The target was a nuclease-like protein from Cytobacillus: MIVKSKTKPLLLHQLEALLNRIPDNHSKRRYIEEDYAKQRAGYKGEKSLEYHLSYLPEKDYYIFHDLRLSAGKHYFQIDILILTPFFISILEVKNISGSLYFNPVFTQLVRTIEDTEEGFPDPVKQVKRQAYHLKSWIEEQRFPVPPIEPLVVIGNERSVIKFHPRDKINPQLVIPSSEIPYKINYFTNKYKAEAYSTRQLKKLITKLEISHTPLLTEILQRYQISPAELKQGVQCQKCFPFR

The starting design was a 66-residue minibinder: MVRVYKKGDLVEVELSKEGKNIIVIYLELKKDVEEQLKAKLKALFAGISEEEIEEIVDKVREFLKR

Predicted complex (target, then binder):
Amino acid sequence: MIVKSKTKPLLLHQLEALLNRIPDNHSKRRYIEEDYAKQRAGYKGEKSLEYHLSYLPEKDYYIFHDLRLSAGKHYFQIDILILTPFFISILEVKNISGSLYFNPVFTQLVRTIEDTEEGFPDPVKQVKRQAYHLKSWIEEQRFPVPPIEPLVVIGNERSVIKFHPRDKINPQLVIPSSEIPYKINYFTNKYKAEAYSTRQLKKLITKLEISHTPLLTEILQRYQISPAELKQGVQCQKCFPFR
Amino acid sequence: MVRVYKKGDLVEVELSKEGKNIIVIYLELKKDVEEQLKAKLKALFAGISEEEIEEIVDKVREFLKR
Repeated sequence: MIVKSKTKPLLLHQLEALLNRIPDNHSKRRYIEEDYAKQRAGYKGEKSLEYHLSYLPEKDYYIFHDLRLSAGKHYFQIDILILTPFFISILEVKNISGSLYFNPVFTQLVRTIEDTEEGFPDPVKQVKRQAYHLKSWIEEQRFPVPPIEPLVVIGNERSVIKFHPRDKINPQLVIPSSEIPYKINYFTNKYKAEAYSTRQLKKLITKLEISHTPLLTEILQRYQISPAELKQGVQCQKCFPFR
Repeated sequence: MVRVYKKGDLVEVELSKEGKNIIVIYLELKKDVEEQLKAKLKALFAGISEEEIEEIVDKVREFLKR
């Protein structure tokens, strides 16, 4: 059952609106366009996983998209959380094109496109950190802590995935999106001890939903744009405050 | 699909299904190369059968005879 669906992020709507209201020659337009392209690509990549998630039986799995929870003064976000009475799996989705090399020695993901290499922060460390924070959050809510299985999912089906010869860890944690049903089924067969009664599970589902705290972005402040820099004097359009 | 190449002191094994997400396994060219491959396959593919593993190992073994 999809408890919290993947929806178009507020930030993406805000970037679209800002691009419609900023002059074509504005000094910051290029930076806004670059951020918009990144956000749009990320959203499209995560939405494409819906097909592979649909192979999970609806009665057995509770699925949350884009869950943002508190960790003290800070927040952490989980792209996909899969909740069962026996375990939790959390998925960090990377929609990255090209040839992706995972090297445990350098703690870095290296992407190669047409012989150009670019380094990215290690997504395995990211999802493990999210698992640690989720464990702490569950304890703070006074629920039992089940096994939590962190995964990195490569959302781009055309990407090549490479592992260092001596890597014994990342091959278990980094999967293509098509492997999601097989990996989740493996965990389902592995974990037989119920962590949650039906009543506890329903309470946890509600607590996750209520605790979700969306990130609110002051879009003009983010780019240091004053309202006076926006297009003015145009006729009333329903999406613009200027008449 | 399984493709095998020699890359210096490494054996490169490329795995794909329907041309989606090629997974590349690098193996050190040593006496235990088949054991390295079996361990990586079990780590990468949840619930992979021993028959499927042996099919892939056989292809690497035949390549190394060349």

The site comprised a target strand (V160 to F163), its flanking loops, and nearby residues including P171, P176 and E179. The binder paired its third strand with the target's and set its first helix against P171. Below, residues numbered under 100 are the binder's, and the rest are the target's. All structures and changes in binding were computed, and none was measured.

## Round 1: K20Q and L44I

Loop residue K20 formed a salt bridge with E157, while helix residue L44 packed against F163 and P171. The predicted change in binding for K20Q with L44I was an increase, making this variant the current lead. Q20 lay against S178, and I44 kept both hydrophobic partners. The salt bridge seemed dispensable, though neither mutation could be credited alone.

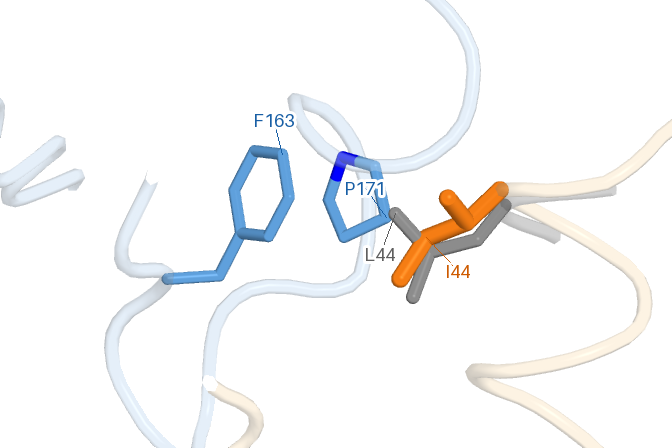
L44I beside F163 and P171, with the old side chain gray, the new one orange and target residues blue. Here and below, any dashes link polar atoms that lie close in one sampled model; only those that persist from model to model count as bonds in the text.

## Round 2: Q20Y

Q20 rested on S178. Q20Y left the design a much weaker binder in the prediction. No reliable bound structure emerged, perhaps because a rigid ring fitted poorly where flexible lysine and glutamine had been accommodated.

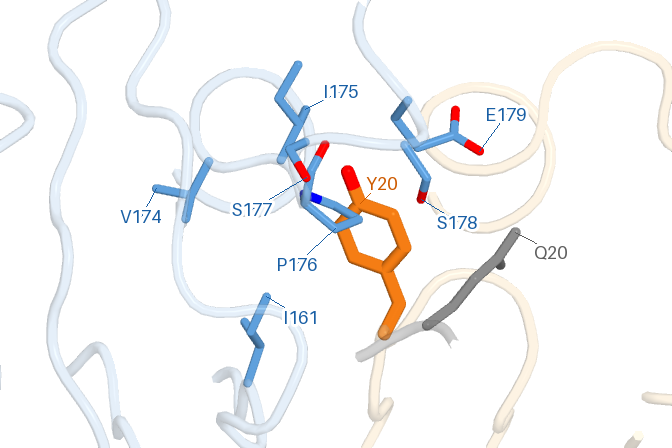
Q20Y overlaid on the earlier pose, near P176, S178 and E179.

## Round 3: K40M

Helix residue K40 hydrogen-bonded to the backbone of H164 and P165 and touched P171. Following K40M, the modelled complex showed improved binding, and the mutation was kept. M40 gave up the hydrogen bonds but still packed on P171. Methionine offers similar reach without a charge to bury, which may have suited this nonpolar patch.

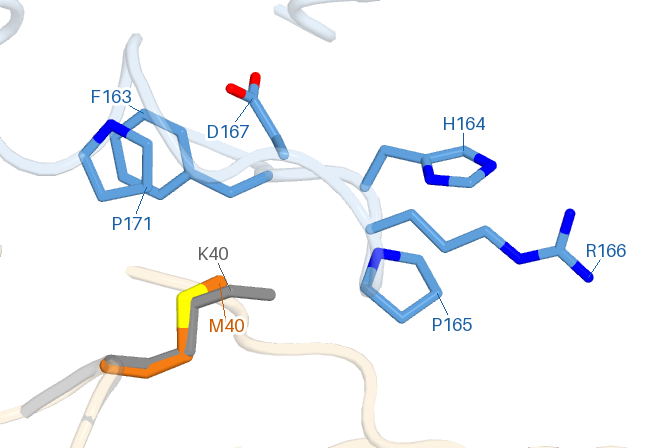
K40M among F163, H164, P165 and P171.

## Round 4: N21D and A46F

N21 hydrogen-bonded to the backbone of N156, E157 and S159, and A46 sat against K183 and Y186. N21D with A46F was predicted to be a severe impairment. The binder had no convincing placement. Aspartate lacks asparagine's side-chain hydrogen-bond donor, and phenylalanine needs far more room than alanine, so either could have been responsible.

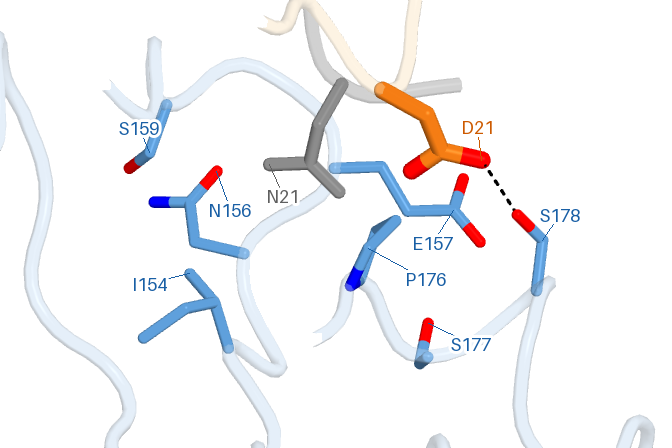
N21D beside N156, E157 and S159.

## Round 5: V24L and Y26W

V24 paired with the backbone of I161 and F163 and touched K162, while Y26 lay against Y101, K162 and P165. V24L with Y26W made the binder far inferior to the current lead in computed binding. Its position became uncertain, possibly because larger side chains crowded the paired strands.

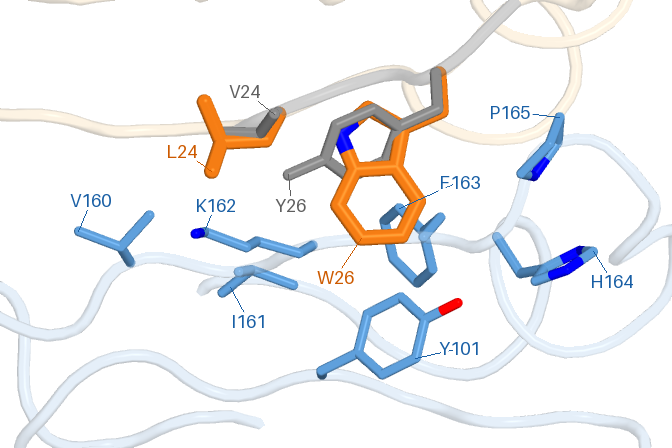
V24L and Y26W overlaid on the earlier pose, near Y101, K162 and P165.

## Round 6: Y26K

Y26K replaced only the ring contacting Y101, K162 and P165. Predicted binding deteriorated sharply versus the current lead. No dependable complex was found. Lysine probably sacrificed flat packing surface while bringing a like charge toward K162.

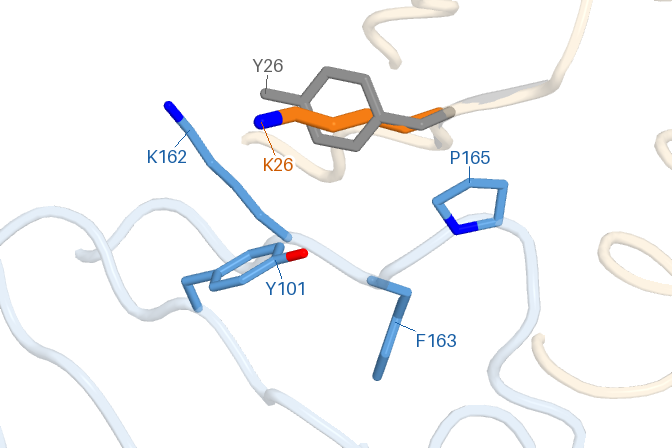
Y26K overlaid on the earlier pose, near Y101, K162 and P165.

## Round 7: L27V and I44V

L27 grazed P165, and I44 packed against F163 and P171. For L27V with I44V, the computed change in binding was a decrease. Both valines retained these partners. Shorter side chains may have packed less fully, but the effects were not separated.

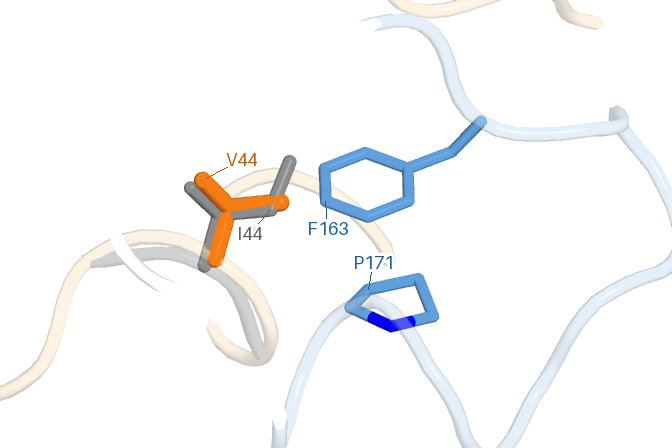
I44V beside F163 and P171.

## Round 8: L10T

L10, on the second strand, only brushed P165. L10T left a design expected to bind more weakly. T10 made no lasting target contact. Losing so light a touch explained little, so leucine may also have supported the binder's own fold.

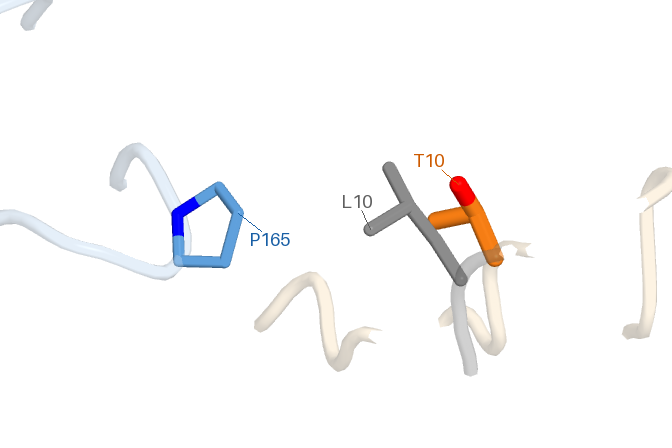
L10T near P165.

## Round 9: L10R and V24L

L10 lay at the edge of P165, and V24 sat within the strand pairing. Following L10R and V24L, predicted binding was greatly impaired. The binder found no settled position. V24L had now appeared in two such variants, casting suspicion on it, although the new charge at position 10 could also have contributed.

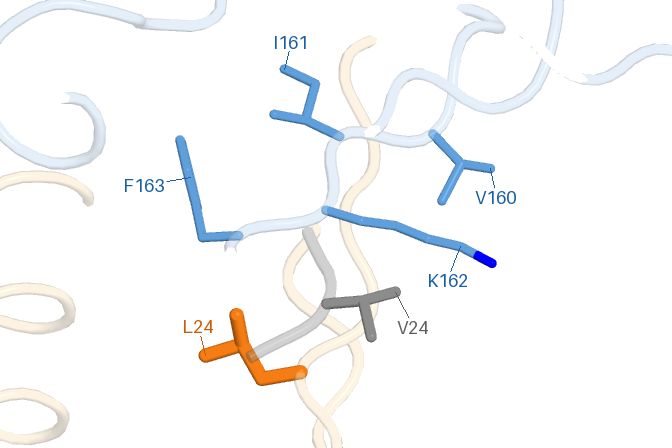
V24L overlaid on the earlier pose, beside V160 to F163.

## Round 10: I23E and E28L

I23 packed against F163 and P176, while E28 touched P165 and formed a salt bridge with R166. The modelled effect of I23E with E28L was a major impairment. No credible arrangement remained. Plausibly both were mismatches, one putting charge on a hydrophobic surface and the other removing an arginine's partner.

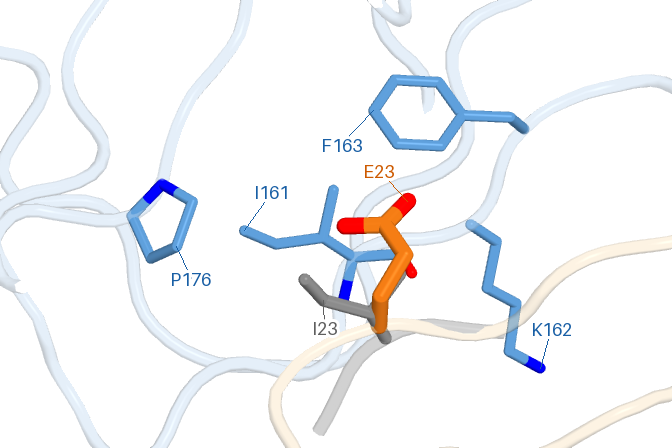
I23E overlaid on the earlier pose, near F163 and P176.

## Round 11: M40V

M40 packed against P171. In predicted binding, M40V made the design inferior to the current lead. V40 still touched P171, but its short, branched side chain probably filled the space less well and is less suited to a helix. Together with round 3, this suggested that both length and nonpolar character mattered.

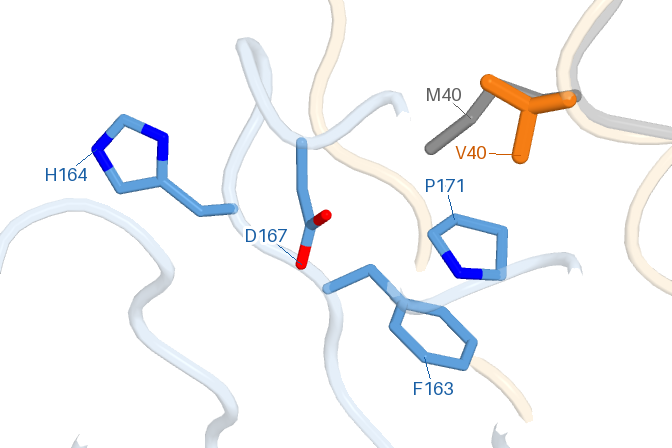
M40V near F163, H164 and P171.

## Round 12: L10I and L27W

Both leucines made only glancing contact with P165. With L10I and L27W, computed binding fell far below that of the current lead. The complex could not be modelled with confidence. Such marginal contacts did not explain this, though bulky tryptophan might have disturbed the binder's own packing.

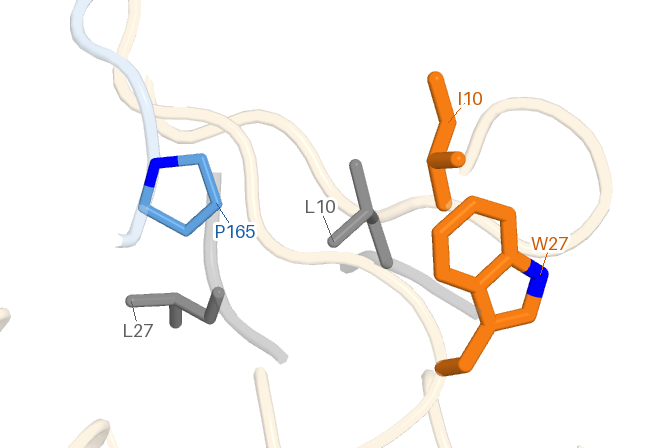
L10I and L27W overlaid on the earlier pose, near P165.

## Round 13: L27Q and F45V

L27 skimmed P165, and loop residue F45 rested against E179. The predicted change for L27Q with F45V was a large decrease in binding. No trustworthy pose resulted. Each mutation removed hydrophobic bulk, but which mattered was unresolved.

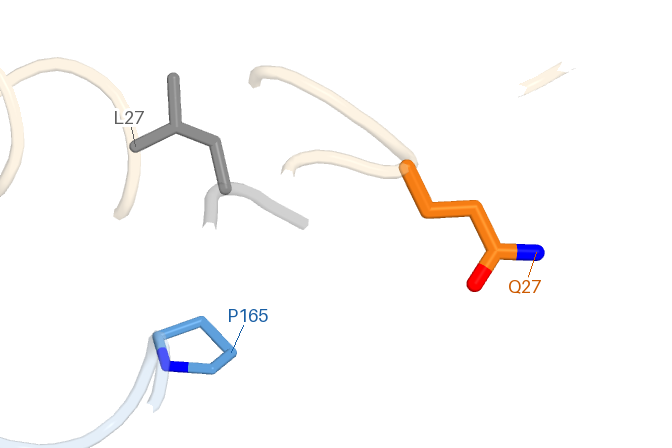
L27Q overlaid on the earlier pose, near P165.

## Round 14: V24A

V24 lay against K162 and made backbone hydrogen bonds to I161 and F163. V24A left a far weaker binder, according to the prediction. Its placement was unreliable, even though alanine has the same backbone groups. Valine's branching near the backbone favors a strand, a property that both alanine and leucine lack and that may have held the pairing in shape.

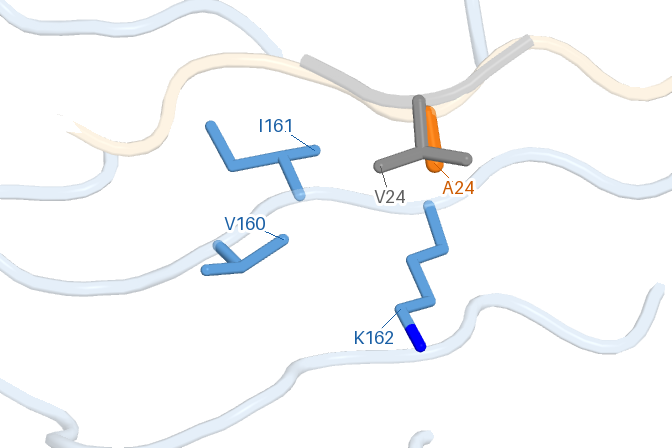
V24A overlaid on the earlier pose, beside V160, I161 and K162.

## Round 15: A43H and F45Y

A43 touched P171, and F45 touched E179. After A43H and F45Y, the complex showed poorer predicted binding. H43 reached Q172 as well as P171, Y45 stayed on E179, and Q20 gained a hydrogen bond to S178. These added contacts did not account for the decline, though partly burying new polar groups may have carried a cost.

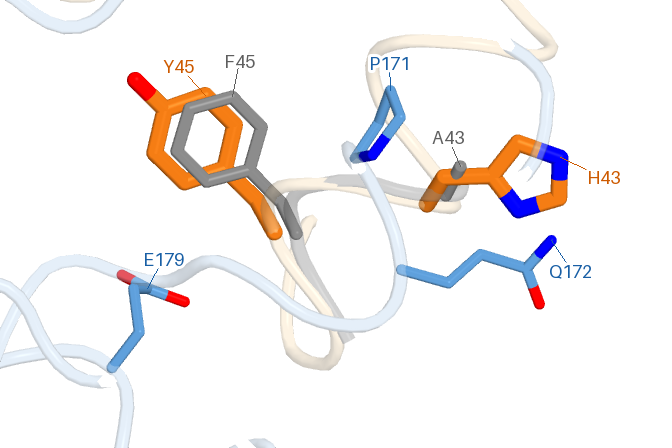
A43H and F45Y beside P171, Q172 and E179.

## Round 16: F45L and S49T

F45 packed against E179, whereas loop residue S49 had no persistent target contact. F45L with S49T was a predicted improvement and became the current lead. L45 remained on E179, and T49 stayed clear of the target. Elsewhere, D32 gained a salt bridge with R166, Q36 packed against that arginine, and K31 no longer held its like charge nearby, while A46 lost Y186. A small repositioning may have improved the fit around R166, but neither mutation was tested alone.

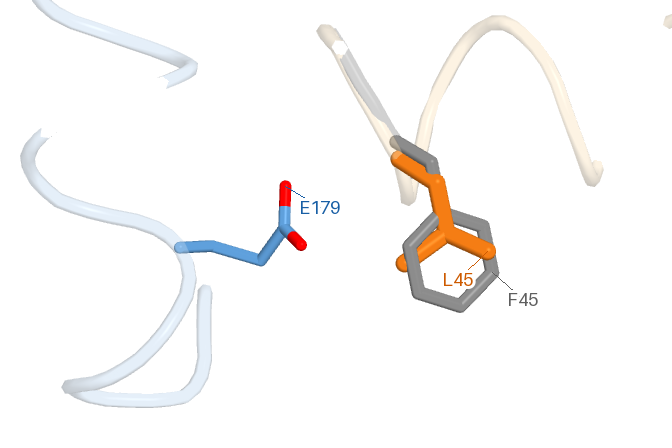
F45L beside E179.

## Round 17: Q20G and V24F

Q20 contacted S178, and V24 joined the target strand beside K162. Under Q20G and V24F, predicted binding deteriorated steeply versus the current lead. No well-defined complex emerged. Glycine may have loosened the loop, while phenylalanine, like the other replacements for V24, lacked valine's branching.

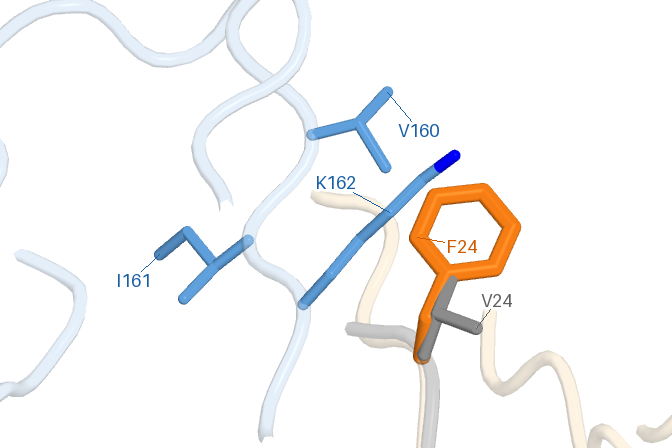
V24F overlaid on the earlier pose, beside V160, I161 and K162.

## The resulting design

The best design came from round 16 and carried K20Q, K40M, L44I, F45L and S49T: MVRVYKKGDLVEVELSKEGQNIIVIYLELKKDVEEQLKAMLKAILAGITEEEIEEIVDKVREFLKR

It was predicted to bind far better than the starting design, with a confidently modelled interface.

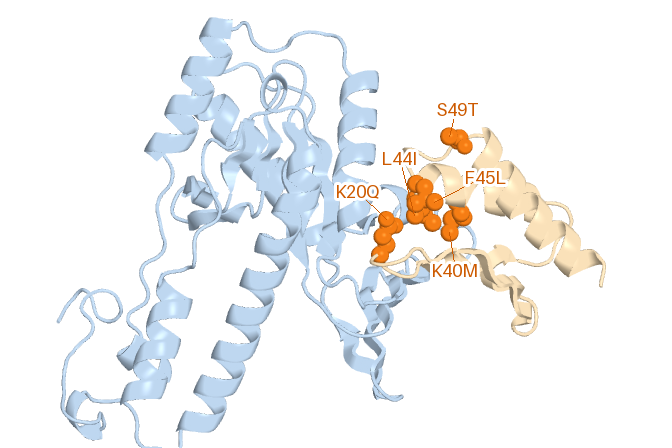
The whole final complex, with the target pale blue, the binder pale orange and side chains that differ from the start as orange spheres.

The predictions favored a binder that extended the target's sheet, with the backbones of I22 and V24 bonded to I161 and F163. The clearest preferences, each tested singly, were valine over alanine at 24, tyrosine over lysine at 26, long nonpolar methionine at 40, leucine over threonine at 10, and glutamine over tyrosine at 20.

On less direct evidence, they favored hydrophobic I23 and I44 against F163 and the nearby prolines, N21 bonded to the target's loop backbone, and acidic E28 and D32 facing R166. Leucines at 27 and 45 and alanines at 43 and 46 completed the preferred set. The changes to avoid were those that weakened the strand, put charge on nonpolar patches or added large rings around the rim of the interface.